Design review of an antibody Fv against a DUF5619 protein

A methionine on a target strand, ringed by the antibody's CDR-H2 side chains, marked this site on the DUF5619 domain-containing protein from Archaeoglobales. Nearby, a helix presented a tyrosine, an asparagine and an arginine to the light chain. All structures and binding effects were predicted by computation, and none was measured.

Target: MEVEVKIKDYEIDFEKATSLANSIASNFGEAMLLSWCDYKRGVRNPDVECCGENSWEIYAKNRGGNLKIKINEDYAFMFRIQ

Starting design: VH: QVQLQQSGAELVKPGASVKLSCKASGYTFTLYNMYWVKQRPGQGLEWIGEIFPYNGITNFNEKFKSKATLTVDKSSSTAYMQLSSLTSEDSAVYYCTRAVWGAYWGQGTLVTVSA VL: DIQMTQSPASLSVSVGETVTITCRASENIDYFVAWYQQKQGKSPQLLVYAANRLADGVPSRFSGSGSGTQYSLKINSLQSEDFGSYYCQHISRNSITFGGGTKLEIK

Backbone model:
């Protein structure tokens, strides 16, 4: 499942984006954040790269991640809804 | 600087409970799961479970579901693990670590269960 | 679930030698393998992640390799500070699994 949020005329920062993503995810059940990417700063958790793919996303899917939340083109979060 | 500072050694009696702490600093506590790992003397590593500090949701190794309780205090950036109904098999060093591949480990807390 | 069989359990070697430690998975596990070093009396430290990527600050004499069910950690030209225990790790939905460990001792 994927949820995409577009926010126009407001520059959301990572801290607020995290809060928004958690709020959205909580509507689907008990949500554990597995991985994320901050494209604006080039920071990710886990901080891994493999085979030219988005390893942070593949990591989360391997851990049973089933909800992706994208906020603009700036932030993405992978949750496991339990 | 990311740091995980664990509480001091514990000497406890069988049947009791103990609560271990792991205080985090140098990063945003709510963005990273906290993991707990057991190592018995002279033995390998066992994963106990993990907690997502933002909302307190946990995931456990089935072996430890009835042994360990994981909590956090967001205001102090501290993770806790309570071990219940202690036996000699619970005598070990317990580590907290921030991320599986993020490479930040606490210094370990020795728990000794002795009659 | 996935089992990680690590070999050898112990190894006695001299400074300057080259060592290979192997981890075999019960199933194909797609590069989600890490390697840790634990010096006596200290916490584990990440050496390699994603099968072949060195963690920050790890000397280039360490390298990881492998695919599918078999993964290896290689240490070229051992230094005195490399003695200790080494663990492989695999991650999955249901568990975070460590290999049984390899104790690397000075001959």

Binder residues carry H: or L: for the heavy or light chain, and target residues have no prefix. Numbering is sequential along each chain.

1. H:F52I + H:N59Q was predicted to impair binding severely. In CDR-H2, the H:F52 ring had lain against N22, M32 and L33, whereas isoleucine reached only M32. The glutamine left M32 for hydrogen bonds to R63 and R80, and the pose shifted. Losing the ring's coverage was a plausible cause, though neither edit was isolated.

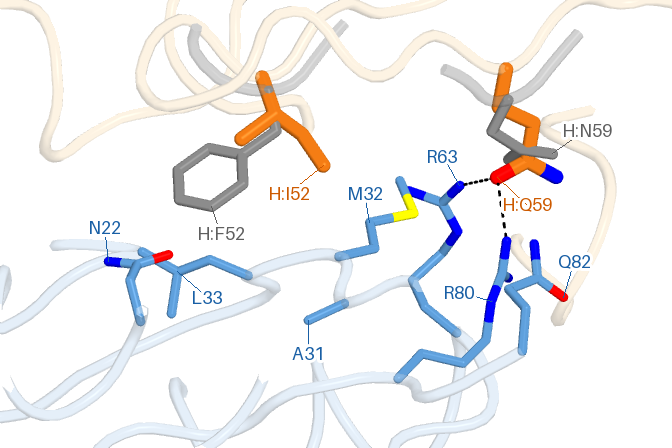
H:F52I + H:N59Q, with old side chains gray, new ones orange, and target residues including N22, M32 and R63 blue. Throughout, dashed lines are the polar contacts of just the one model drawn; the text goes by what most predictions agree on, which may be fewer bonds.

2. L:I91L + L:R93N left predicted affinity about unchanged, so the starting design stayed. In CDR-L3, leucine still met Y59 and R63 but lost its backbone hydrogen bond to N62. Asparagine kept the bonds to the N62 and G64 backbones and removed a positive charge near R80, perhaps offsetting the lost packing against R63 and G64.

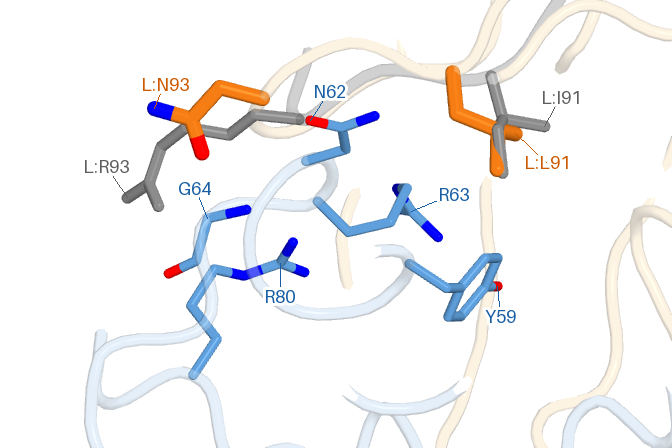
L:I91L + L:R93N beside Y59, N62, R63, G64 and R80.

3. H:N33E + H:Y54F was computed to be strongly unfavorable. In CDR-H1, glutamate traded a hydrogen bond to the L33 backbone for M32 contact and an R63 salt bridge, while H:F54 kept N22 and added S19. Burying a charge beside methionine may have cost more than the bridge returned.

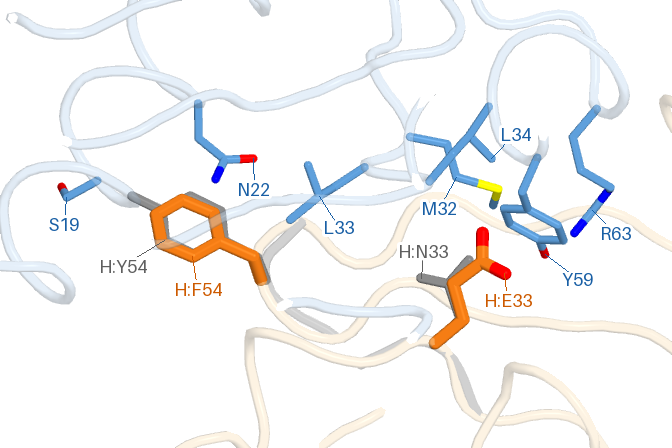
H:N33E + H:Y54F near S19, N22, M32, L33 and R63.

4. L:S92P made no appreciable predicted difference and was not kept. Serine's backbone hydrogen bond to R63 disappeared, and proline only grazed N62 and R63, suggesting that this bond was dispensable.

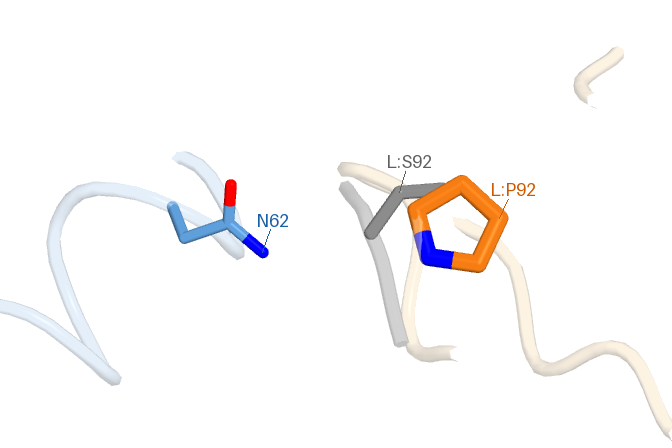
L:S92P next to N62.

5. H:F52M + H:N59W lowered predicted affinity. Methionine held M32 and L33 but lost N22, while tryptophan kept M32 and reached R80. Hydrogen bonds from H:N55 to the A31 backbone and from L:S92 to R63 also went, so the new packing may have come at the expense of polar contacts.

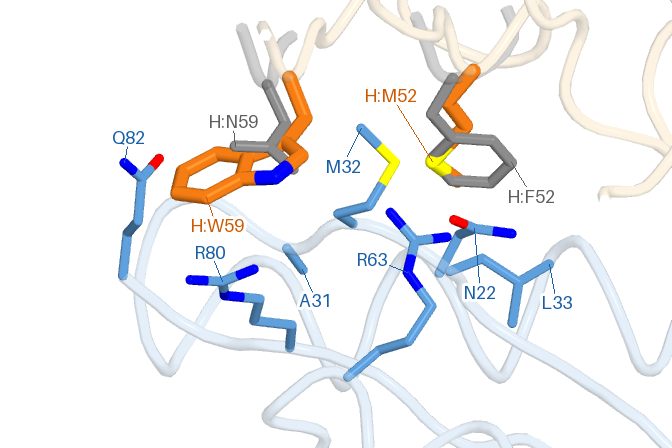
H:F52M + H:N59W among N22, A31, M32, L33 and R80.

6. The H:E50W mutant was far less likely to bind, by the model. This CDR-H2 glutamate had rested against M32 and formed a salt bridge with R63. A bulky, neutral indole cannot replace that charge pairing, but the mutant could not be placed reliably, so its contacts remained unknown.

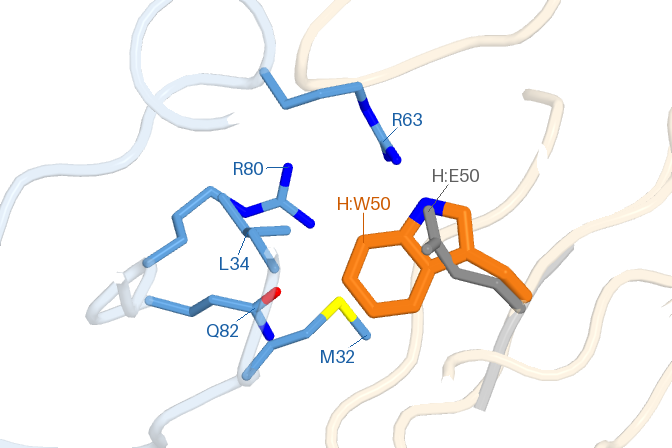
H:E50W laid onto the earlier design's pose, with M32, R63 and R80.

7. For H:N33F + H:W101V, the predicted effect was strongly negative. Phenylalanine met L34 but gave up the bond to the L33 backbone, and valine in CDR-H3 lost tryptophan's contact with V48. H:F52 also came away from N22 and M32, and H:N55 lost its A31 bond. Crowding by the new ring or removal of the old one could have been responsible.

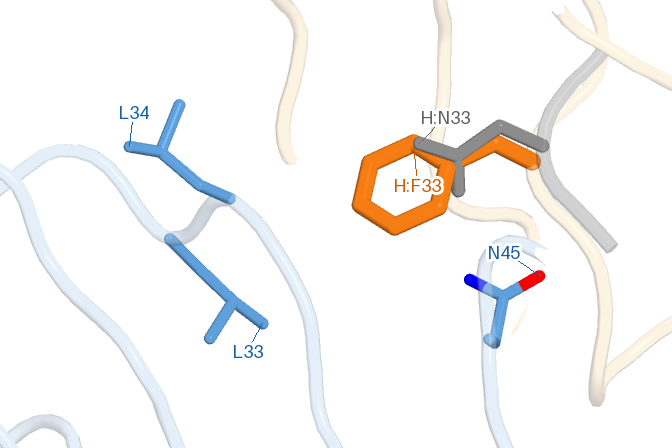
H:N33F with L33, L34 and N45, the old binder laid onto the new pose.

8. H:F52Y was predicted to improve binding, and the mutant became the best design so far. The ring retained N22, M32 and L33 and gained a hydrogen bond to N22, although H:I57 lost M32. Tyrosine probably suited this spot because it can cover a nonpolar surface while offering a hydroxyl to the adjacent amide.

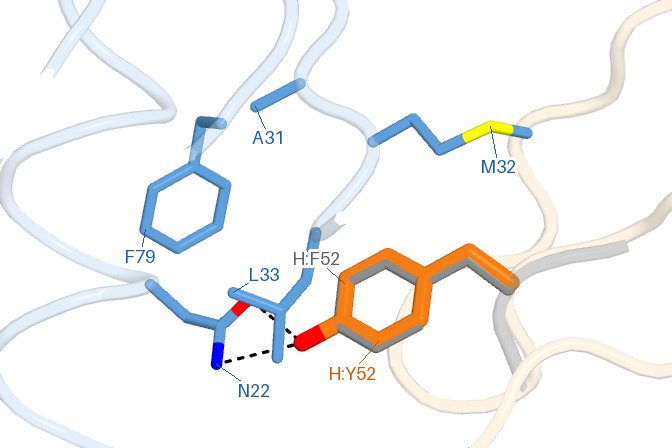
H:F52Y with N22, A31, M32, L33 and F79.

9. With L:I91L + L:S92Y, predicted affinity was higher, and both edits were carried forward. Leucine kept R63 and the backbone bond to N62 but left Y59. Tyrosine only brushed the helix, and the backbone bond to R63 passed to L:R93. Elsewhere, H:E50 gained a salt bridge with R80 and H:Y54 reached T18, so the benefit may have been indirect.

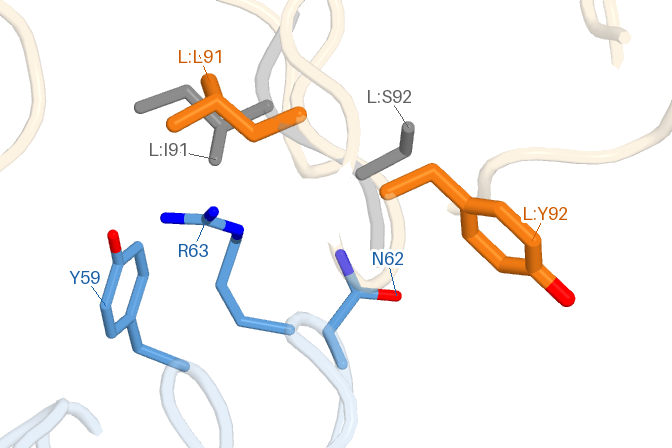
L:I91L + L:S92Y beside Y59, N62 and R63.

10. H:Y32N + L:I96S was computed to be about neutral and was set aside. In CDR-H1, asparagine replaced ring contacts with W36 and N45 by a hydrogen bond to N45, and H:L31 lost its hold on W36. Serine in CDR-L3 gave up R63. New contacts between L:D30 and N62 may have compensated.

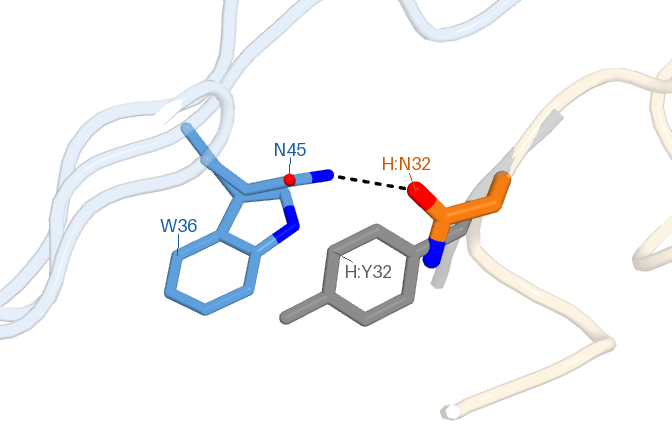
H:Y32N with W36 and N45.

11. The predicted effect of H:N33L + H:V100A was positive, making this mutant the best design so far. Leucine exchanged the bond to the L33 backbone for nonpolar contact with M32, without glutamate's charge or phenylalanine's bulk. In CDR-H3, alanine kept P46 and Y59 and added a backbone hydrogen bond to Y59, perhaps by allowing a closer approach. Either edit could have supplied the gain.

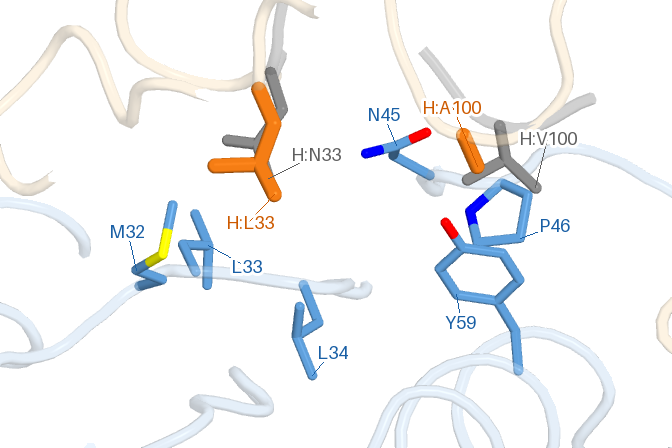
H:N33L + H:V100A among M32, L33, P46 and Y59.

12. H:Y32R + H:N59T gave much lower predicted affinity. Arginine hydrogen-bonded to N45 but left W36, and threonine traded M32 for a bond to Q82. H:L31 no longer lay against W36, and the bonds from H:A100 to Y59 and from the L:D30 backbone to N62 were lost. The new polar contacts apparently did not cover these losses.

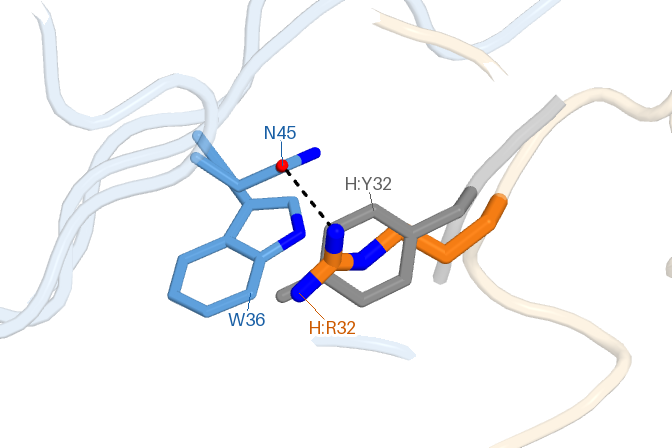
H:Y32R near W36 and N45.

13. By the model, H:I57V + L:R93G was about as likely to bind as the best design so far, which stayed. Valine in CDR-H2 still met E30 and M32. Glycine preserved the hydrogen bonds to N62 and R63, which ran through the backbone and apparently needed no arginine side chain.

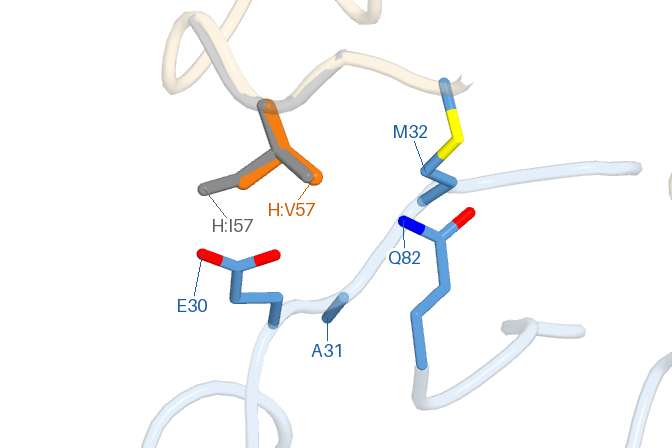
H:I57V beside E30, A31, M32 and Q82.

14. H:Y32I + L:Y92F had little predicted effect and was not adopted. Isoleucine kept N45 but lost W36, and H:L31 exchanged W36 for L33. Phenylalanine touched N62 as tyrosine had, suggesting that the hydroxyl contributed little there.

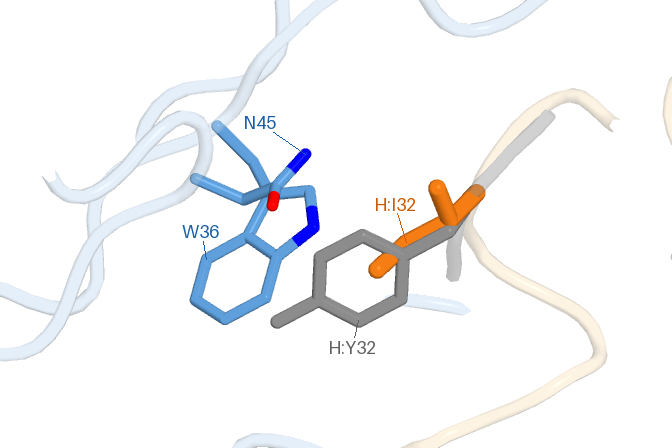
H:Y32I alongside W36 and N45.

15. Predicted affinity held roughly steady with H:I57V + L:F32A, and neither edit was kept. Valine again preserved E30 and M32. In CDR-L1, alanine lost the ring's contacts with Y59 and R63 and scarcely reached N62. A hydrogen bond from H:Y35 to Y59 and contact between L:I96 and R63 may have filled in.

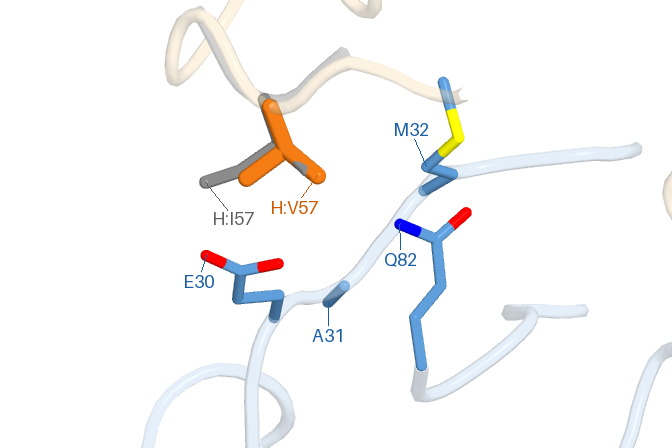
H:I57V with E30, A31, M32 and Q82.

16. H:Y52R was computed to be highly unfavorable. Arginine still hydrogen-bonded to N22 and met M32 and L33, but no longer lay against N22. It bonded to the A31 backbone while H:N55 lost that bond, and H:E50 left M32. Hydrogen bonding by a flexible, charged chain seemed a poor substitute for the ring.

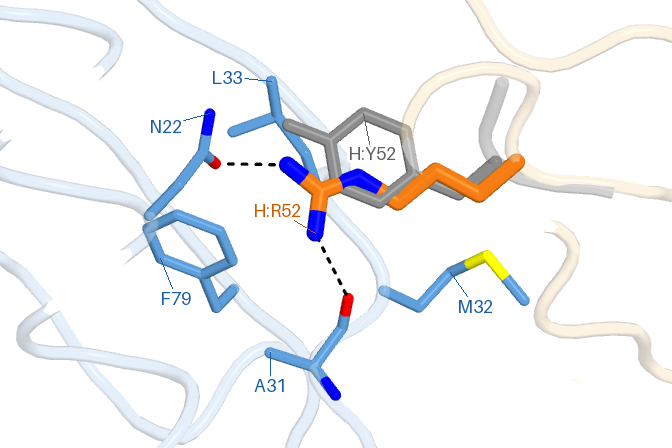
H:Y52R among N22, A31, M32, L33 and F79.

17. L:F32L was predicted to leave binding much the same and was not carried forward. Leucine covered Y59, N62 and R63 as phenylalanine had, so an aromatic ring appeared unnecessary here.

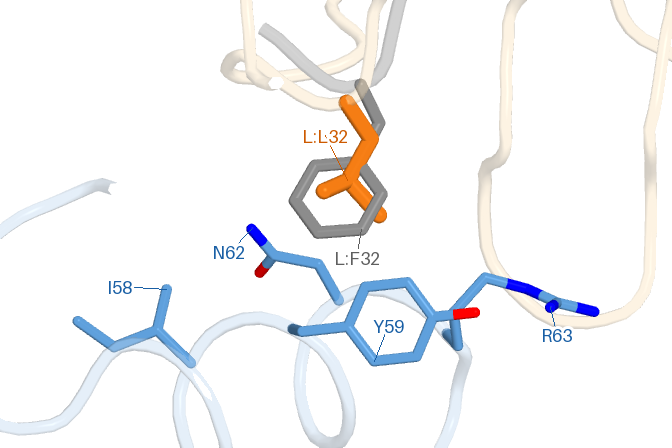
L:F32L beside I58, Y59, N62 and R63.

18. For H:Y32T, the predicted effect was about neutral, and tyrosine stayed. Threonine lost W36 and only skimmed N45, while H:L31 again exchanged W36 for L33. This single edit suggested that the W36 contacts were replaceable.

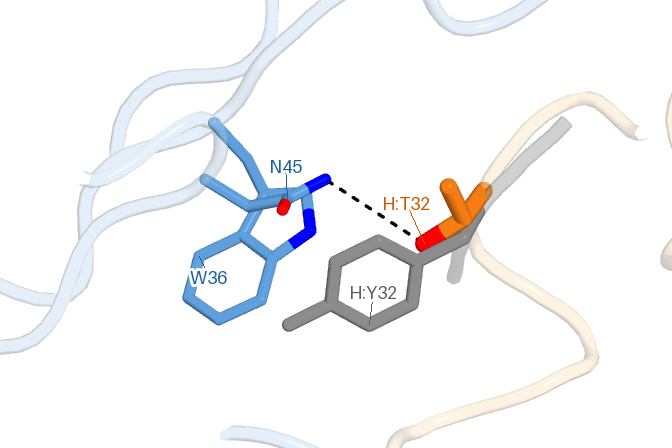
H:Y32T next to W36 and N45.

The overall best design carried H:N33L + H:F52Y + H:V100A + L:I91L + L:S92Y. Its predicted affinity was far higher than the starting design's, and its interface was modelled with confidence.

Final design: VH: QVQLQQSGAELVKPGASVKLSCKASGYTFTLYLMYWVKQRPGQGLEWIGEIYPYNGITNFNEKFKSKATLTVDKSSSTAYMQLSSLTSEDSAVYYCTRAAWGAYWGQGTLVTVSA VL: DIQMTQSPASLSVSVGETVTITCRASENIDYFVAWYQQKQGKSPQLLVYAANRLADGVPSRFSGSGSGTQYSLKINSLQSEDFGSYYCQHLYRNSITFGGGTKLEIK

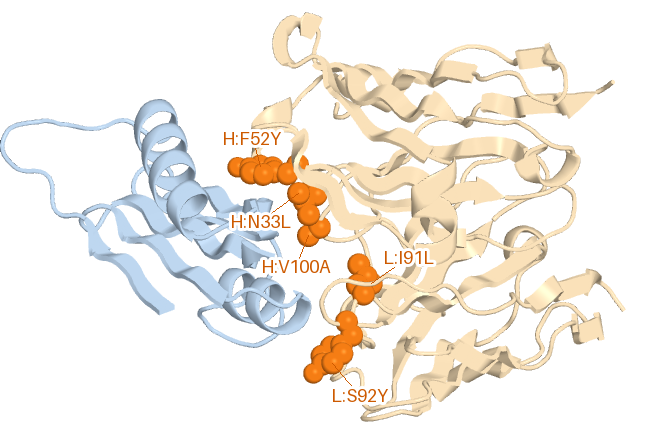
The final complex, with the target pale blue, the binder pale orange and side chains that differ from the start as orange spheres.

The predictions favored a binder that surrounded M32 and satisfied the polar groups beside it. The clearest preference was tyrosine at H:52, spanning N22, M32 and L33 with a hydrogen bond to N22. Glutamate at H:50, paired with R63 and R80, appeared worth preserving. Aliphatic leucine at H:33 with small alanine at H:100 was favored as a pair, as was leucine at L:91 with tyrosine at L:92, where CDR-L3 held N62 and R63 largely through its backbone.

The model tolerated smaller side chains at H:32, H:57, L:32 and L:93. It argued against tryptophan at H:50 and against losing the ring at H:52. On the weaker evidence of paired edits, it also disfavored a charge or a bulky ring at H:33, arginine at H:32, and replacing H:N59 or H:W101. New hydrogen bonds or salt bridges did not rescue predicted binding in the mutants that lost the H:52 ring or brought an extra charge against M32.